Target, a BolA family transcriptional regulator from Fastidiosibacteraceae: MNTLEKEIIDKLEKAFSPSTLELIDETHKHQKHKQFQAGKSHFKLRIASEQLSSLSTLKAHQAIYTCLGELMQTQIHALSIQIDKS

Starting design, a 92-residue minibinder: QNINGLSTELAELGLAFLYGALASILKKSGKKPEPIMNYPNLKEVIKRYKDPEEFKKKLRKILEKYAKKLGLSEKNIDFLAELMVEQIEYMQ

The predicted pose of the binder on its target:
Amino acid sequence: MNTLEKEIIDKLEKAFSPSTLELIDETHKHQKHKQFQAGKSHFKLRIASEQLSSLSTLKAHQAIYTCLGELMQTQIHALSIQIDKS
Amino acid sequence: QNINGLSTELAELGLAFLYGALASILKKSGKKPEPIMNYPNLKEVIKRYKDPEEFKKKLRKILEKYAKKLGLSEKNIDFLAELMVEQIEYMQ
């Protein structure tokens, strides 16, 4: 697990104390990404926490994106989120 | 297929992503994304996504209306428009 992935996981654990947390790098799974796309990271996040479950889907997504903050602008180019109920 | 744009749910997820990206850029200035997020046609612009260049043009116009008030640079606006295209394409 690389430094970026560790930082993402640490931020999410600190903010939401999740019961389930899985981060998957999907950069290489997209058919339309056959050519070089330097600096682009595509992650799938699975997360479950009581805090996120108490929010609407929209508000939970907002909270996660805000938590990741500057990582979303500098190192993460796209994020697919699956919020499981806790 | 969605040749006519995004579902309402996907458009709302796109709005949530834009909110987070704006909040991050505005963090040091203390400004909030709400003025842009409350733009009356923003959700519809996102929902009608189908041509990346047309979408970026429309989104840039909206962001430019708030650039001076919120301290958004041309570089911020260009970055946000490109980032939104990448995110919407991935969510689909």

Binder helix 1 lies against a helical stretch of the target that includes H61, Q62, Y65, G69, M72 and Q73. Binder helix 5 runs from target Q73, past loop residue H77, to a patch formed by target strand residues H42, F43, A78, L79 and S80, with E26 and H30 alongside.

All structures and binding effects here are computed, not measured. Each mutant is made from and compared with the parent, the best design so far.

## Mutant 1: Y90F

Binder Y90, in helix 5, rests on the strand patch and hydrogen bonds to target E26 and the backbone of target F43. What happens when Y90F removes its hydroxyl?

Result: The modelled interface deteriorates, and the binder has no reliable placement. Since the ring is retained, the hydroxyl's hydrogen bonds probably matter.

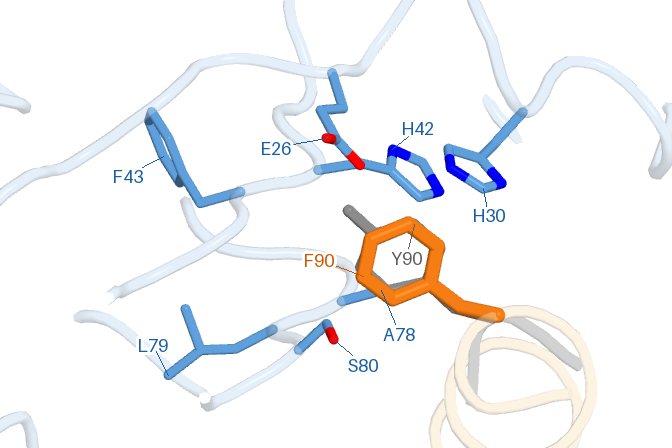
Y90F, with the old side chain in gray, the new one in orange and target residues, including E26, H42 and F43, in blue. Throughout, dashed lines are the polar contacts of just the one model drawn; a bond that most other predictions lack is treated as absent in the text.

## Mutant 2: A21V/Q87N

Binder A21, in helix 1, has no consistent target contact, while Q87, in helix 5, hydrogen bonds to target Y65 and the backbone of target L79. How does A21V/Q87N fare?

Result: With this pair the modelled interface deteriorates, leaving the pose uncertain. Asparagine may be too short to reach glutamine's partners, but the two substitutions cannot be judged separately.

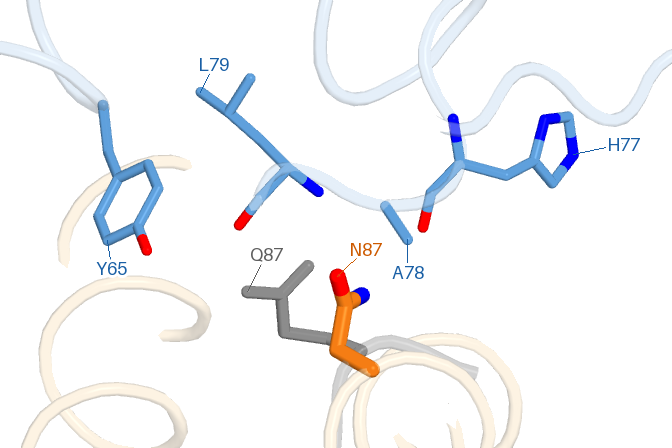
Q87N, overlaid on the parent's pose, with target Y65, H77, A78 and L79.

## Mutant 3: Y19F/E86N

Binder Y19, in helix 1, lies against target Q62. Binder E86, in helix 5, hydrogen bonds to target H42 and contacts target H77. What does Y19F/E86N do?

Result: The modelled interface deteriorates. No dependable pose emerges, and the cause could be the missing hydroxyl, the shorter, neutral side chain at 86, or both.

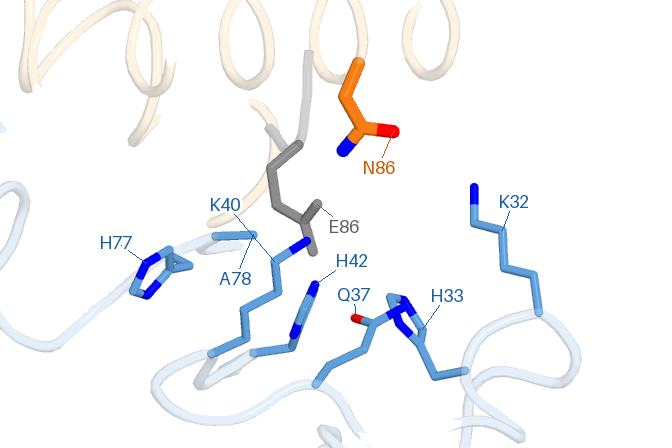
E86N, overlaid on the parent's pose, with target residues including K40, H42 and H77.

## Mutant 4: S24E

Binder S24, in helix 1, sits against target G69 and Q73, hydrogen bonding to the glycine's backbone and to the glutamine. What is the effect of S24E?

Result: The modelled interface deteriorates sharply, and the binder cannot be placed with confidence. Serine can donate a hydrogen bond at close range, whereas charged glutamate cannot and is probably too long for the space.

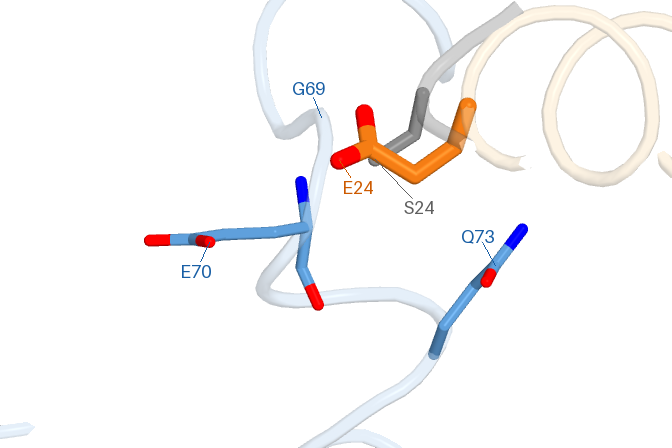
S24E beside target G69, E70 and Q73.

## Mutant 5: Y19W

Y19W enlarges the binder ring that lies against target Q62. How does the interface respond?

Result: Tryptophan makes the modelled interface deteriorate. The indole may fit poorly here, though there is no trustworthy pose to check.

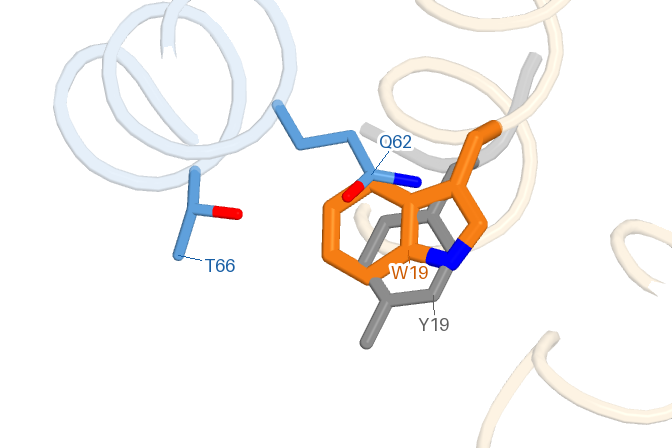
Y19W near target Q62 and T66.

## Mutant 6: E86T

E86T puts a short, branched residue where the binder's glutamate meets target H42 and H77. What follows?

Result: The modelled interface deteriorates. The binding geometry is unsettled, so contacts cannot explain why.

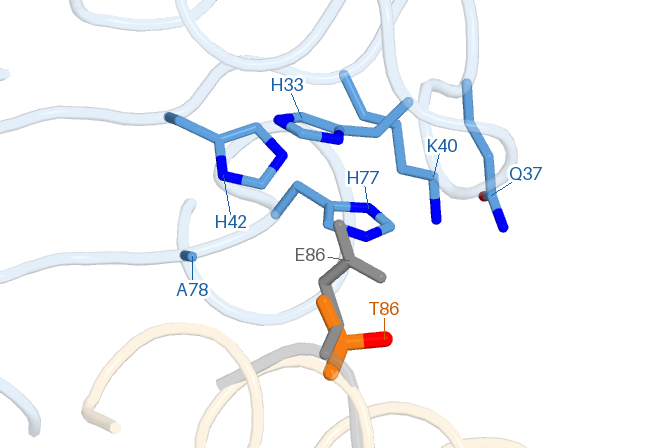
E86T with target residues including K40, H42 and H77.

## Mutant 7: Y90S

Y90S keeps a hydroxyl but removes the binder ring that covers the target's strand patch. How does this compare with the parent?

Result: Here the modelled interface deteriorates, with no convincing pose. Serine presumably can neither cover the patch nor hold its hydroxyl far enough out to reach target E26.

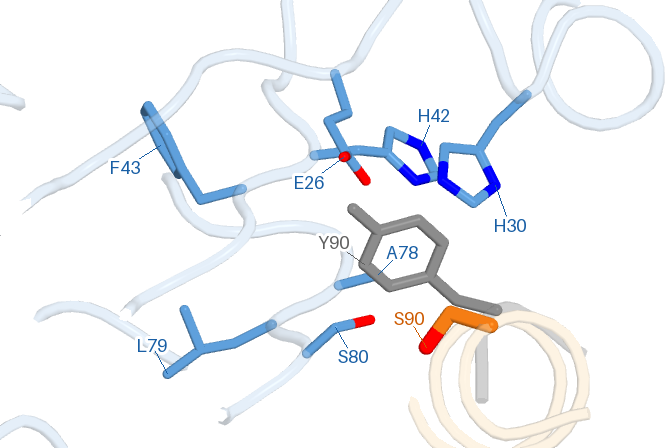
Y90S among target residues including E26, H42 and F43.

## Mutant 8: A21L/L83K

Binder A21 lacks a regular partner on the target, and binder L83, in helix 5, leans on target H77. What does A21L/L83K bring?

Result: The modelled interface improves greatly, and this mutant becomes the parent. Binder L21 reaches target M72, while K83 hydrogen bonds to the backbone of target M72, I76 and H77. Leucine suits methionine's nonpolar surface, and lysine's amine probably satisfies exposed carbonyls where the target helix gives way to a loop. This mutant alone cannot divide the credit.

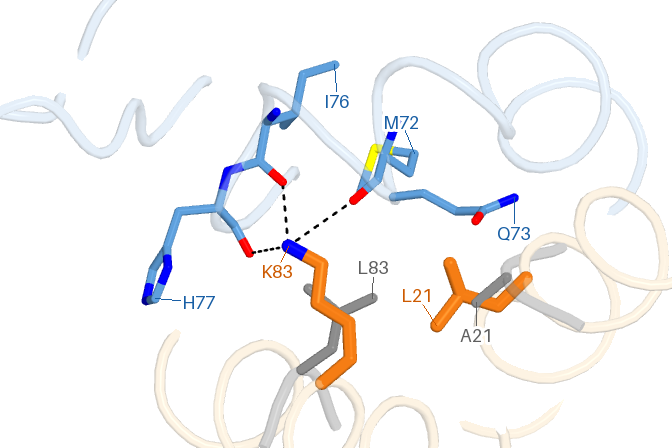
A21L/L83K with target M72, Q73, I76 and H77.

## Mutant 9: Y90W

In the new parent, binder Y90 still covers the strand patch and bonds to target E26 and the F43 backbone. How does the larger ring of Y90W do?

Result: The modelled interface deteriorates. W90 contacts target E26, H30, H42 and A78, but loses the hydrogen bonds and the packing against target F43, L79 and S80. Extra aromatic area apparently cannot replace tyrosine's fit.

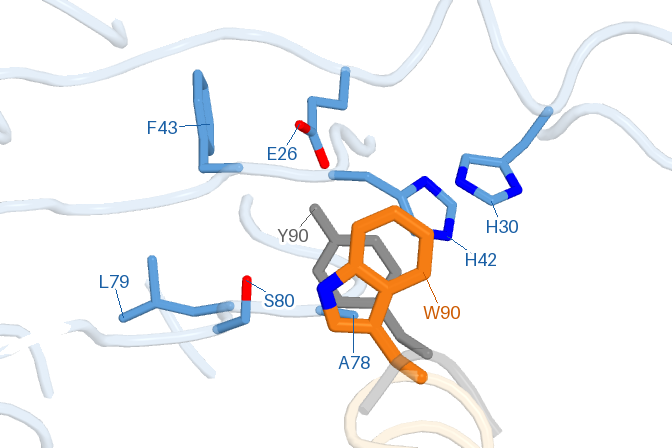
Y90W with target residues including E26, H30, H42 and A78.

## Mutant 10: Y19K

Y19K exchanges the binder ring on target Q62 for a flexible, charged chain. What is the outcome?

Result: The modelled interface deteriorates markedly. K19 only grazes target Q62, and binder S24 loses a hydrogen bond to the backbone of target E70. Since tryptophan also fares poorly, tyrosine's particular size and flat shape seem to suit this spot.

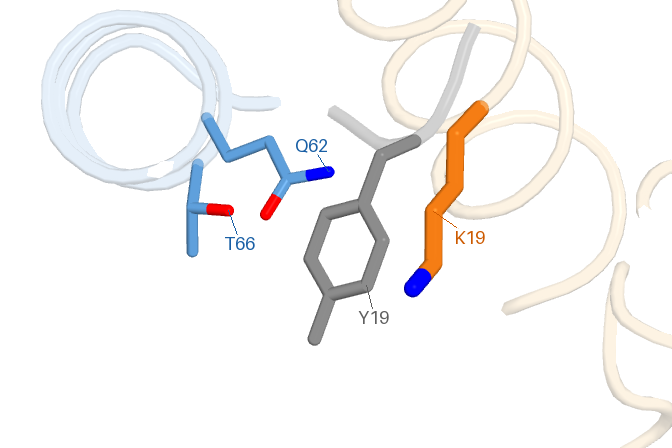
Y19K near target Q62 and T66.

## Mutant 11: E86P

In this parent, binder E86 both touches and hydrogen bonds to target H77. What happens when E86P places proline in helix 5?

Result: The modelled interface improves, and E86P is carried forward. P86 stays against target H77 without the hydrogen bond. Proline often disrupts helices, but its compact, rigid ring may suit the local geometry. Simply removing the charge is a less likely explanation, given threonine's result in the earlier parent. The contacts do not settle the reason.

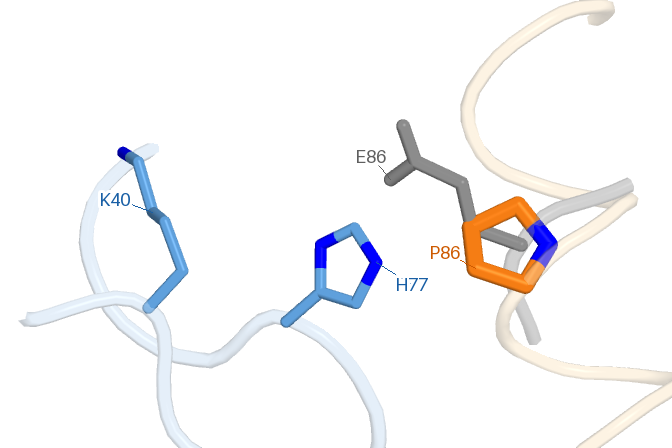
E86P beside target K40 and H77.

## Mutant 12: L21S

Binder L21 rests against target M72. What does the small, polar side chain of L21S change?

Result: With serine, the modelled interface deteriorates. S21 makes no lasting target contact, and binder A16 loses its packing against target Y65. This suggests that leucine's nonpolar contact contributes even with binder K83 present.

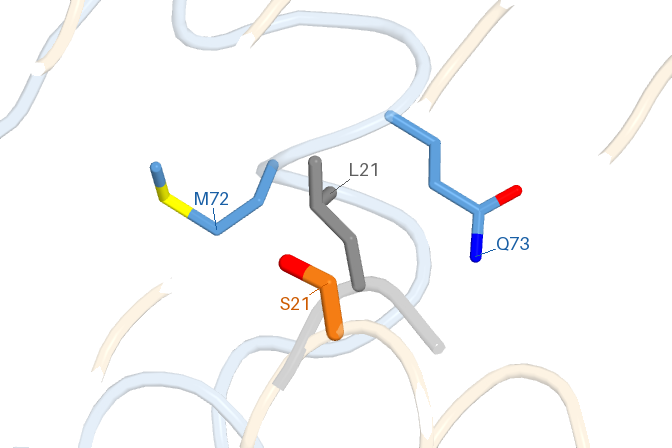
L21S near target M72 and Q73.

## Mutant 13: A16L

Binder A16, in helix 1, sits among target H61, Q62 and Y65. How does the added nonpolar bulk of A16L affect the design?

Result: The modelled interface deteriorates severely, and the binder shifts. L16 contacts target L58 and H61, binder S24 leaves target G69, and binder Q87 loses its bond to target Y65. Leucine probably acts as a wedge where the helices approach closely.

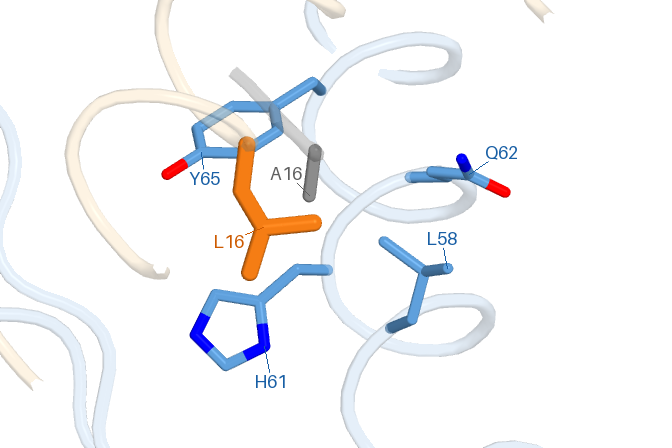
A16L with target L58, H61, Q62 and Y65.

## Mutant 14: Y90H

Y90H offers a smaller, polar ring in place of the binder tyrosine that spans the strand patch to target E26. How does it compare?

Result: The modelled interface deteriorates substantially. H90 keeps the bond to the target F43 backbone and much of the packing, and bonds to target H30. However, it no longer contacts target E26, and binder Q87 loses touch with target A78. Histidine seems to lack the necessary reach.

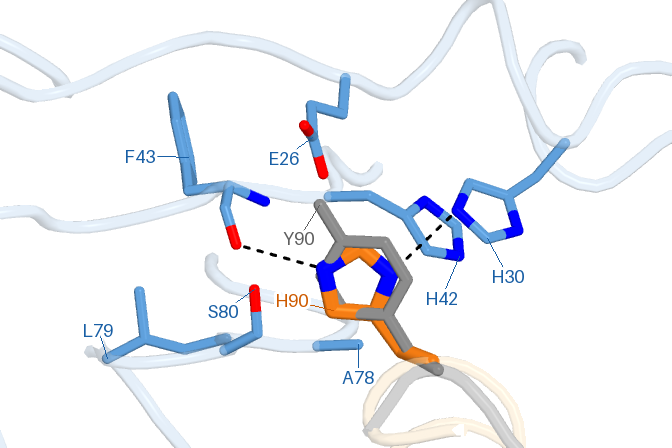
Y90H among target residues including E26, H30 and F43.

## Mutant 15: A16N

A16N puts an amide where the binder's methyl group meets target H61, Q62 and Y65. What does a polar residue do among these neighbours?

Result: The modelled interface deteriorates steeply. N16 contacts target L58 and H61, while binder L13 comes off target H61 and binder Q87 loses its bond to target Y65. Polar asparagine and nonpolar leucine behave similarly, pointing to size as the likely problem.

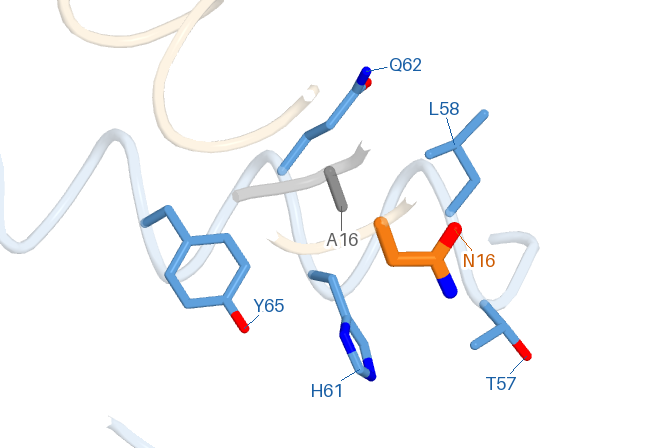
A16N with target T57, L58, H61, Q62 and Y65.

## Mutant 16: Y90N

Y90N replaces the binder ring on the target's strand patch with a short amide able to donate and accept hydrogen bonds. What is the effect?

Result: By a wide margin, the modelled interface deteriorates. N90 bonds to target H30 but packs only against target A78. As with histidine, a new polar partner apparently cannot make up for tyrosine's coverage and reach.

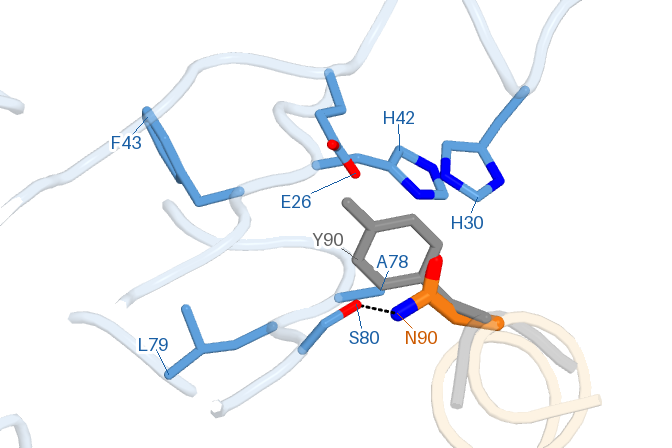
Y90N with target residues including E26, H30 and A78.

## Mutant 17: F79L

Binder F79, in helix 5, lies against target Q73. What happens when F79L makes this side chain aliphatic?

Result: The modelled interface is essentially unchanged, and the parent keeps F79. Leucine still contacts target Q73, so an aromatic ring seems unnecessary. Binder K83 loses its bond to the target H77 backbone at no evident net cost.

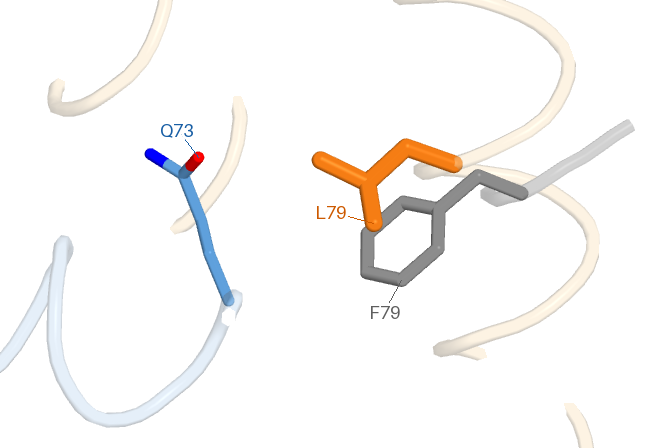
F79L beside target Q73.

## Mutant 18: E12I

Binder E12, in helix 1, only brushes target L58. How does E12I fare?

Result: The modelled interface improves, so E12I joins the parent. I12 packs against target L58, whose nonpolar side chain is probably better matched by isoleucine than by a carboxylate.

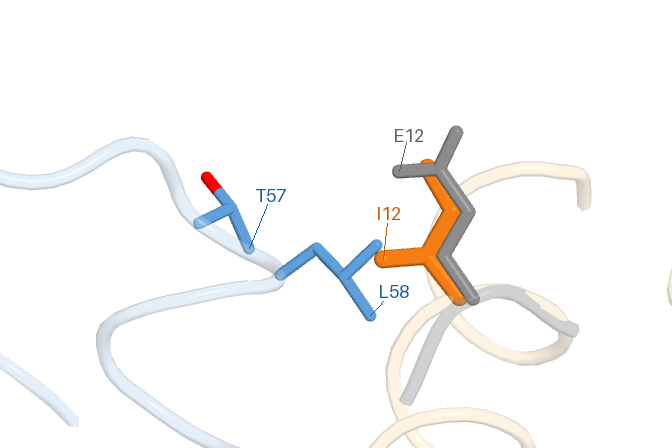
E12I next to target T57 and L58.

## Mutant 19: G20P

Binder G20, in helix 1, makes glancing contact with target Y65 and T66. What does proline do here, in G20P?

Result: The modelled interface deteriorates strongly. P20 contacts target Q62 and Y65, but binder A16 loses those same partners and binder L21 loses target M72. Proline probably crowds the closely apposed helices or distorts helix 1.

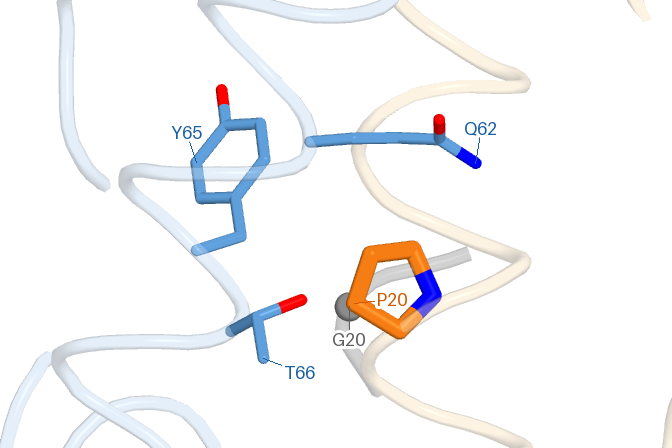
G20P with target Q62, Y65 and T66.

## What this target wants

The best design overall carries E12I/A21L/L83K/E86P. Its interface is confidently predicted and, as modelled, greatly improved over the start.

Final sequence: QNINGLSTELAILGLAFLYGLLASILKKSGKKPEPIMNYPNLKEVIKRYKDPEEFKKKLRKILEKYAKKLGLSEKNIDFLAEKMVPQIEYMQ

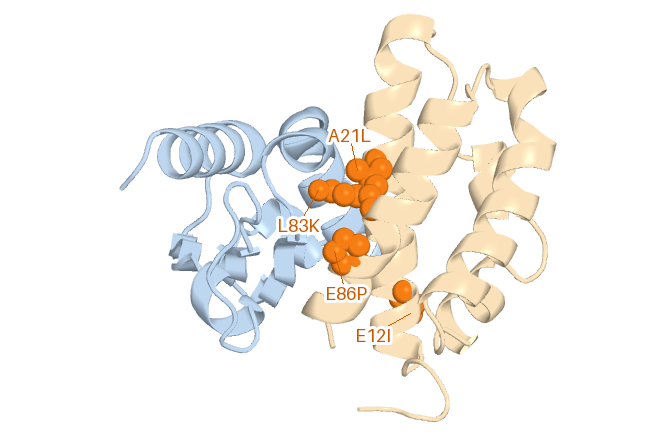
The final complex, with the target in pale blue, the binder in pale orange and the side chains of E12I/A21L/L83K/E86P as orange spheres.

Along binder helix 1, the predictions favor nonpolar side chains flanking a small centre. I12 meets target L58 and L21 meets target M72, while A16 and G20 appear to let the helices sit close. Tyrosine at 19 is preferred against target Q62, and serine at 24 against target G69 and Q73. Binder L13 and F17 add packing against target H61, Y65 and M72, though neither is varied here.

Along binder helix 5, they favor tyrosine at 90 over every alternative tried, with its ring on the strand patch and hydrogen bonds to target E26 and the F43 backbone. K83 bonds to the target backbone at M72, I76 and H77, and Q87 links target Y65 and L79, although neither is tested alone. Proline is favored at 86, against target H77, and position 79 accepts phenylalanine or leucine.

The predictions argue against bulk at binder position 16, proline at 20, serine at 21, glutamate at 24, lysine or tryptophan at 19, threonine at 86, and giving up either the ring or the hydroxyl of Y90.